User: The target is a DUF695 domain-containing protein from Pseudomonas.

Target sequence: MIYKGLDSISLTEKRALPFKIRIVWKYTSTGVIPERRDAIRMAEMEKLIVPAVEDKGLAKWVCTVTGGHQREWIFYAQNDEAFTARTRSALSQGGPYPIELSARRDVVLSTGSQPADNLAEVIRITPKKCVE

Starting nanobody, numbered sequentially: QVQLVESGGGSVQAGGSLRLSCAASGYTSPPYLVAWFRQAPGKGDERVAVIEIILELTNYADSVKGRFTISQDNAKNTVYLQMNSLKPEDTALYYCASNDEPGDPNKMRNWGQGTQVTVSS

Structure prediction before any mutation:
């Protein structure tokens, strides 16, 4: 598994983005790395989606995981329906891409019970947390 | 035929840094995978870093993680290996290799001649 992404996100920013969006592209390959044709089209799709969903703070691209015959893009978003609508619009001229989009509400409550804990809080983005 | 030419090797004291370059030429399309290997005296080849050019997927041998960084400059068709915090154990002939597709992980299609790195105590 090859992971790329943010090391962390502030608790304040994560609370502003309560939806977790997962985009999955399944590929066939002899190993972890996709074949060249899939990689080219994945990069093409990224260039269309990411600016469209990050505009005006609707979403943030948090991490990407590649391996196990799939590549996953993980976003935190303000709203799942708005994310989906912008994604559909952004891909209207490039696709179709073999992706599945799923969304769930992913609310993080503070684990600290005291004000000082909240002032320093960040959410670590580990490979496990990325794909959860 | 793809030709790979390494440069940037030399002698440095332990704790120092070097940047190796792997320039690619002679192809109609860029390579897809580029890897750095090293061969120390009396040891087998070790793949120390690999980059997939399009998605910039990178991986490192445990022996160099956190000290070496593989990167690319697409405009120059060149892949770099930044080597920091060098140790005498890093002394080896460093060479790059490329493939056009993922395949047998033990067999790259194109190989450079190598550049010597020597790290003294």
């Amino acid at each position: 598994m090859i992971y790329k992404g943010l090391d962390s996100i502030s608790l304040t920013e994560k609370r502003a983005l309560p939806f977790k969006i997962r985009i999955v592209w399944k590929y066939t390959s002899t190993g972890v790395i996709p074949e060249r044709r899939d990689a080219i089209r994945m990069a093409e799709m990224e260039k269309l989606i990411v600016p469209a969903v990050e505009d005006k703070g609707l979403a943030k691209w948090v991490c990407t995981v590649t391996g196990g015959h799939q590549r996953e893009w993980i976003f935190y978003a303000q709203n799942d329906e708005a994310f989906t609508a912008r994604t559909r619009s952004a891909l209207s001229q490039g696709g179709p891409y073999p992706i599945e989009l799923s969304a769930r509400r992913d609310v993080v409550l503070s684990t600290g019970s005291q004000p000082a804990d909240n002032l320093a809080e960040v959410i670590r983005i580990t490979p496990k947390k990325c794909v959860e | 035929q793809v030709q790979l030419v390494e440069s940037g090797g030399g002698s440095v004291q332990a704790g120092g840094s070097l940047r190796l370059s792997c320039a690619a030429s002679g192809y109609t399309s860029p390579p897809y995978l580029v890897a750095w290997f090293r061969q120390a005296p009396g040891k087998g080849d070790e793949r120390v870093a690999v980059i997939e050019i399009i998605l910039e997927l990178t991986n490192y041998a445990d022996s160099v993680k956190g000290r070496f960084t593989i990167s690319q400059d697409n405009a120059k068709n060149t892949v770099y290996l930044q080597m920091n915090s060098l140790k005498p154990e890093d002394t080896a002939l460093y060479y790059c290799a490329s493939n056009d597709e993922p395949g047998d992980p033990n067999k790259m299609r194109n190989w450079g001649q190598g550049t010597q790195v020597t790290v003294s105590s």

Expert: All structures and binding changes here are computed predictions, not measurements.

User: What does P30D do to binding?

Expert: Decline, as predicted. This CDR1 position keeps its backbone hydrogen bond to target R36, but binder Y32 loses its packing against target I33 and A39. Proline's rigidity may help position the loop.

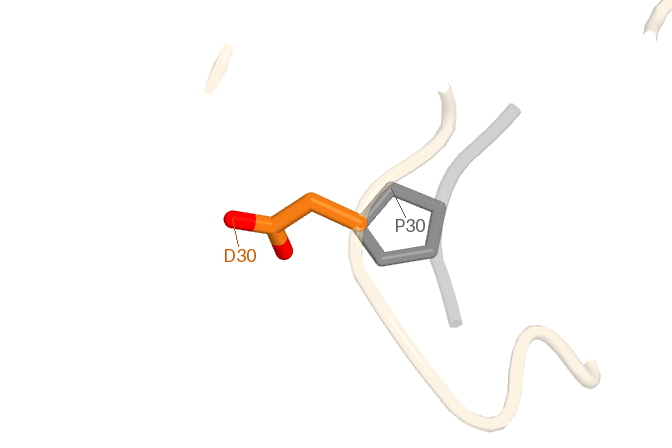
P30D, with no target residue near enough to draw; close-ups show old side chains in gray, new in orange and target residues in blue. Here and below, any dashes link polar atoms that lie close in one sampled model; the text counts only contacts that most of the models share.

User: Does N99S outperform the incumbent?

Expert: No, they are predicted to perform alike. Neither small polar side chain at this CDR3 position touches the target steadily. The starting design stays.

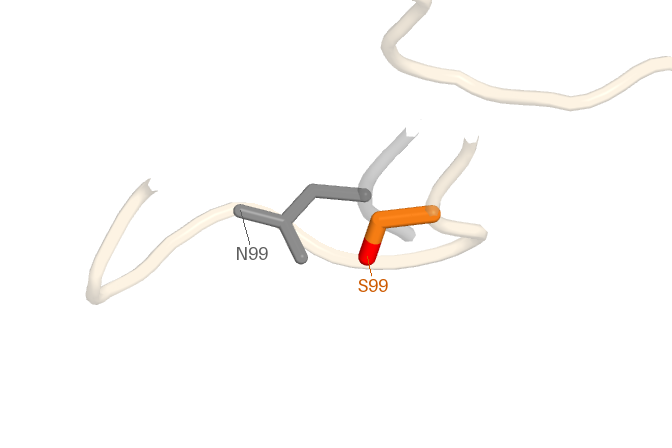
N99S, with no target residue near enough to draw.

User: How would binding shift with E101Y?

Expert: It is predicted to weaken sharply. In CDR3, glutamate hydrogen-bonds to the backbone of target R36, whereas tyrosine finds no lasting contact. Binder P30 also loses its bond to R36, and Y32 slips off target I33 and A39. New contacts with target P34 and R36 apparently cannot compensate.

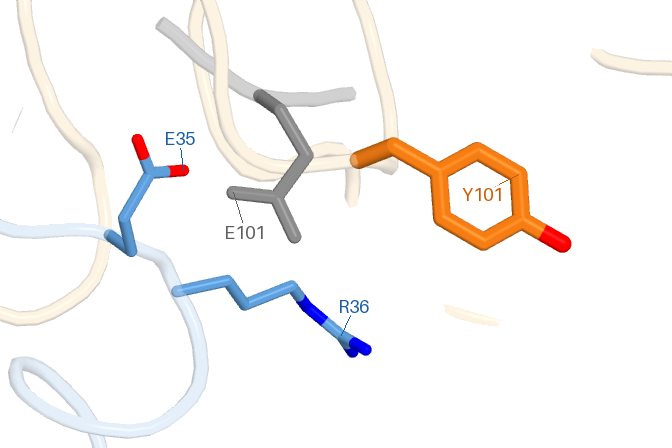
E101Y beside target E35 and R36.

User: Does E52I/E56W/P102R bind more or less avidly than the incumbent?

Expert: Far less, the model suggests, with no reliable pose. Originally, binder E52 rests on target I33, E56 grazes K4, and P102 lies against I33 and E35. Arginine might seem to suit E35, but its effect cannot be separated from the CDR2 substitutions.

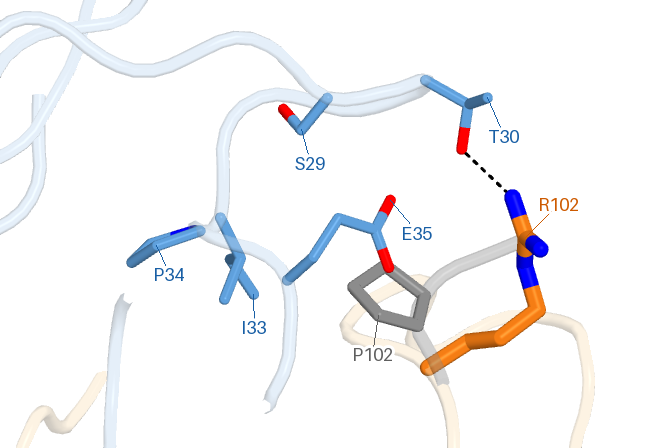
P102R near target I33, P34 and E35.

User: What is the verdict on I54F/P102L/G103T?

Expert: A steep predicted decline, with the placement uncertain. Binder I54 in CDR2 sits against A39 and I40 on the target helix, while P102 and G103 adjoin the preceding target loop. All three grow, so crowding is plausible but unproven.

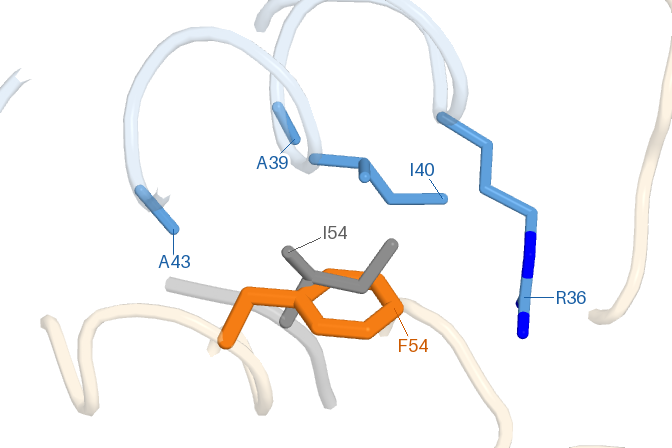
I54F beside target R36, A39, I40 and A43.

User: Does L55F beat the incumbent?

Expert: No, it is predicted to fall far short. Binder L55 nestles among target A39, M42, A43 and R71, where the helix meets a strand. This substitution alone leaves no convincing pose, suggesting that the hollow fits leucine but not a rigid aromatic ring.

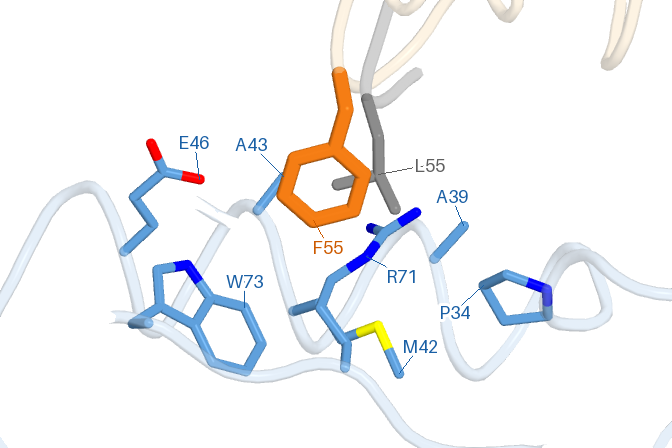
L55F among target A39, M42, A43, E46 and R71.

User: What happens with Y32K/D100M/P102V?

Expert: Predicted binding drops greatly, and no pose is dependable. Binder Y32 ordinarily covers target I33, E35, R36 and A39, and D100 makes a backbone hydrogen bond with R36. Lysine gives up the broad ring and brings positive charge near that arginine, though any of the substitutions could contribute.

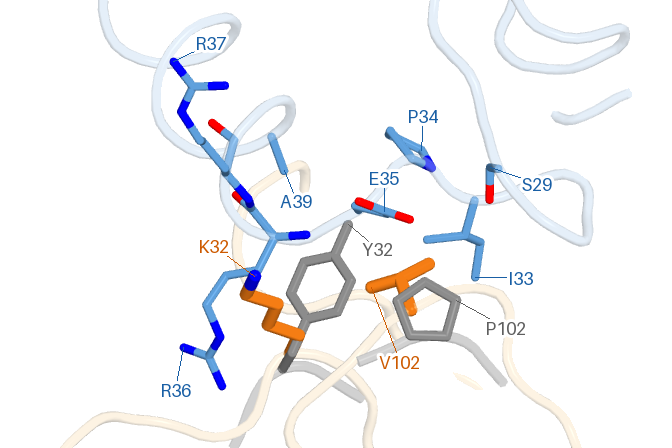
Y32K/P102V laid onto the earlier pose, near target I33, E35, R36 and A39.

User: Is L33G/L57W/T58V a tighter or looser binder?

Expert: Much looser in the prediction, which cannot settle on a pose. Binder L33 normally meets target I33, L57 lies on strand residues I2 and T66, and T58 brushes I2. Glycine removes hydrophobic surface and tryptophan may overfill its site, but neither is tested alone.

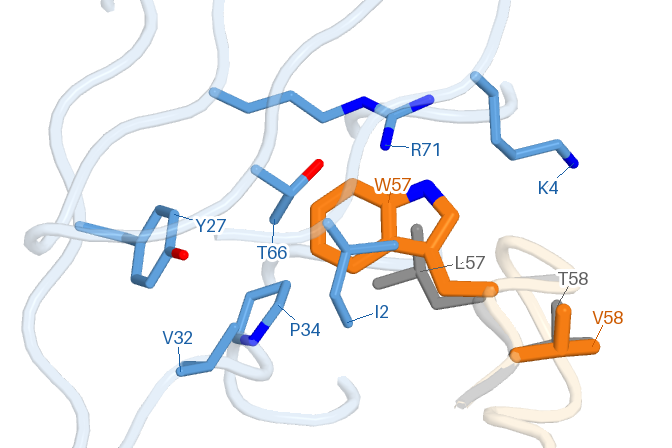
L57W/T58V laid onto the earlier pose, near target I2, K4 and T66.

User: In brief, what does P30D/Y32F/G103A do?

Expert: It improves predicted binding and becomes the incumbent. Binder F32 keeps tyrosine's packing but, lacking the hydroxyl, drops the hydrogen bond to target P34. Where glycine only skimmed target T30, A103 packs against I33 and E35 and forms a backbone hydrogen bond with E35. Binder D30 still bonds to R36, though D100 no longer does, and P102 loosens from E35. Since P30D alone is unfavorable, the gain probably involves the other substitutions, perhaps alanine's added contact.

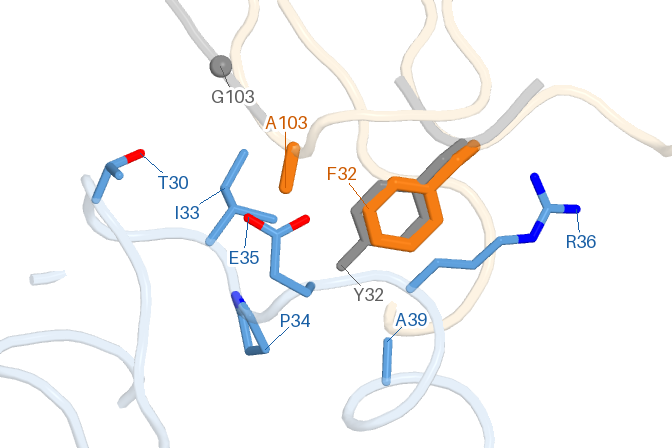
Y32F/G103A beside target I33, P34, E35, R36 and A39.

User: Does F32Q/L57N/A103H outperform this incumbent?

Expert: No, it is predicted to do far worse, without a credible pose. Polar side chains replace the binder's nonpolar contacts with the target loop, helix and strands together. Burying them may be costly, but their shares are unknown.

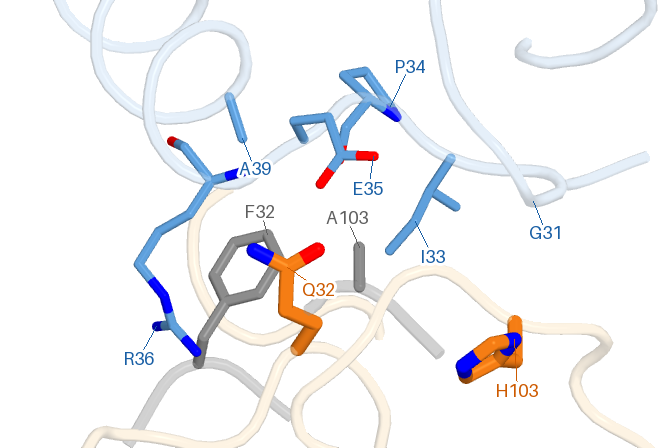
F32Q/A103H near target I33, E35, R36 and A39.

User: How would binding shift with R109D?

Expert: It is predicted to strengthen, so this mutant becomes the incumbent. Neither residue at this CDR3 position holds a target contact, yet binder D100 regains its backbone hydrogen bond to target R36. The charge reversal may act indirectly through loop shape or electrostatics; the contacts do not reveal how.

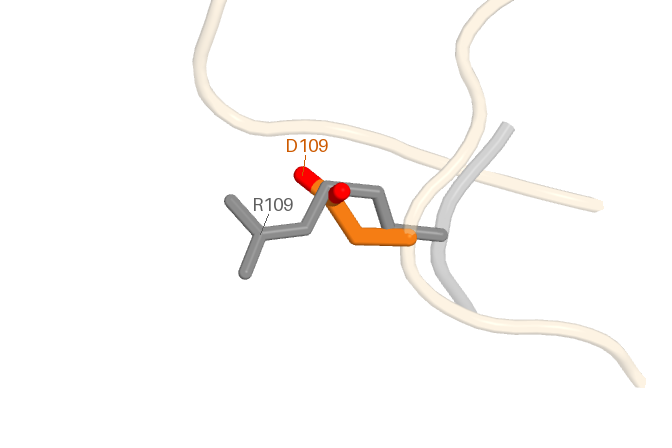
R109D, with no target residue near enough to draw.

User: Does L55E/E56Q/P102V bind more or less avidly?

Expert: Much less, by prediction. Binder E55 forms a salt bridge with target R71, but sits near the like-charged E46 and loses leucine's packing on M42, A43 and R71. The incumbent's backbone hydrogen bonds from positions 55 and 56 to target K4 disappear, and binder L57 leaves T66. V102, like proline, is marginal. The salt bridge seems poor compensation for the hydrophobic fit.

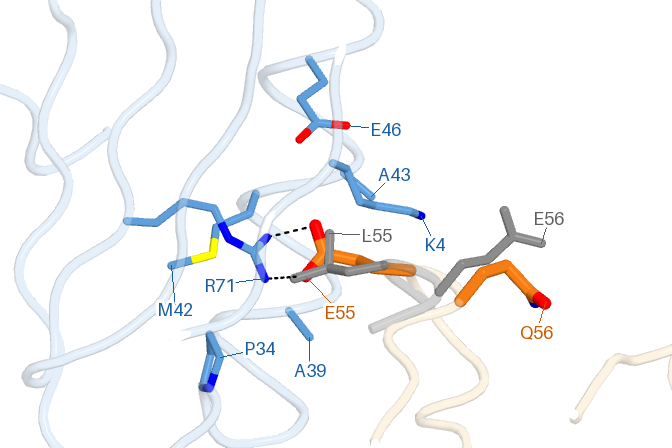
L55E/E56Q near target K4, M42, A43, E46 and R71.

User: What is the consequence of P31D/E52M/E101Y?

Expert: A large predicted decline, with no trustworthy pose. In the incumbent, binder P31 skims target R36, E52 rests on I33, and E101 packs against R36. E101Y is already unfavorable alone in the starting design and may contribute here.

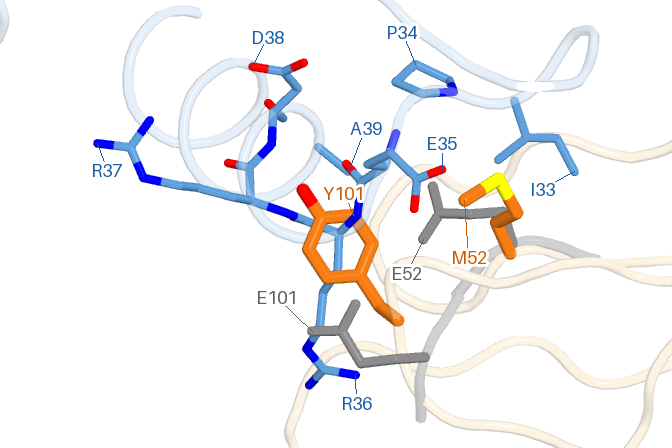
E101Y/E52M laid onto the earlier pose, near target I33, E35 and R36.

User: Does F32L/L33V/D100E surpass the incumbent?

Expert: No, it is predicted to trail badly, and the pose shifts. Binder L32 keeps target R36 but loses E35 and A39, while V33 and E100 retain their predecessors' contacts. Binder E52 gains a salt bridge to target R71, but L55 leaves K4 and R71, and L57 leaves T66. The missing ring may be what unseats the binder.

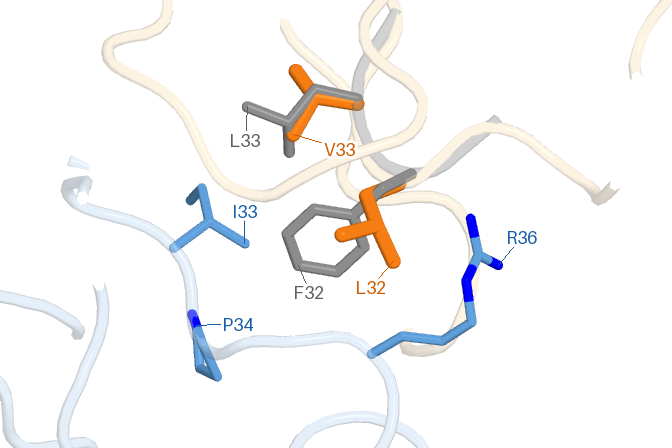
F32L/L33V near target I33, P34 and R36, with the old binder laid onto the new pose.

User: How would V50M/L55A/D104G affect binding?

Expert: The model expects a major weakening and offers no firm pose. Binder V50 and D104 only graze target I33 and T30, respectively, so suspicion falls on L55A. Alanine is probably too short to fill the hollow beside target M42 and R71.

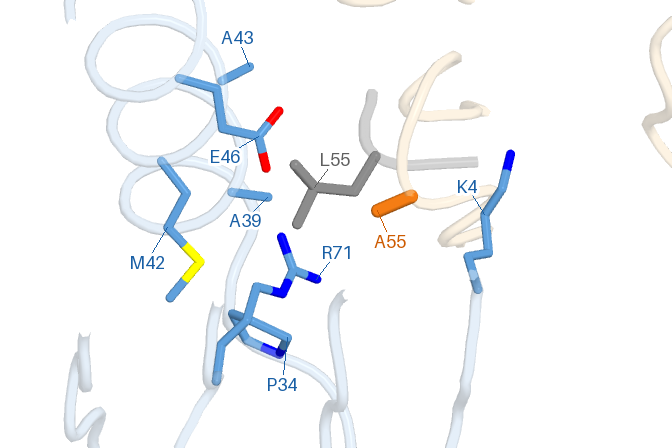
L55A among target A39, M42, A43 and R71.

User: Does P31D bind more or less avidly than the incumbent?

Expert: Far less, as modelled. Both CDR1 residues only skim target R36, but binder L55 loses A39, L57 trades T66 for Y3 and T64, and D100 loses its bond to R36. Proline may therefore support the loop shape that seats the other contacts.

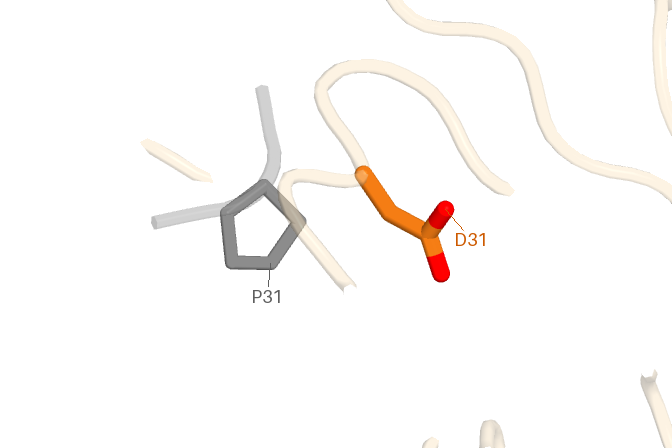
P31D, with no target residue near enough to draw.

User: Which design is best overall?

Expert: P30D/Y32F/G103A/R109D, which has a confidently modelled interface and is predicted to bind far better than the start.

Final sequence: QVQLVESGGGSVQAGGSLRLSCAASGYTSDPFLVAWFRQAPGKGDERVAVIEIILELTNYADSVKGRFTISQDNAKNTVYLQMNSLKPEDTALYYCASNDEPADPNKMDNWGQGTQVTVSS

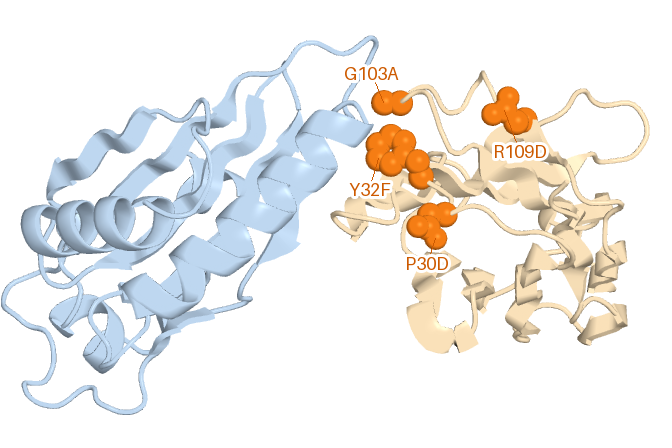
The final complex, with the target pale blue, the binder pale orange and side chains that differ from the start as orange spheres.

User: What does this target want from a binder?

Expert: The predictions favor closely fitted nonpolar side chains supported by backbone hydrogen bonds. Along target I33 to A39, they favor an aromatic ring at binder position 32, with L33 and a small alanine at 103. Binder D30, D100 and E101 engage target R36. In CDR2, I54 covers the target helix, L55 fills the hollow by M42 and R71, E56 bonds to K4 through the backbone, and L57 lies on I2 and T66. Away from direct contact, they favor keeping P31 and having aspartate at 109.

They argue against L55F, E101Y and P31D, each unfavorable alone. Less certainly, because these come in combinations, they disfavor shrinking or charging L55, removing the ring at 32, and putting bulky or polar residues at 57 and 103.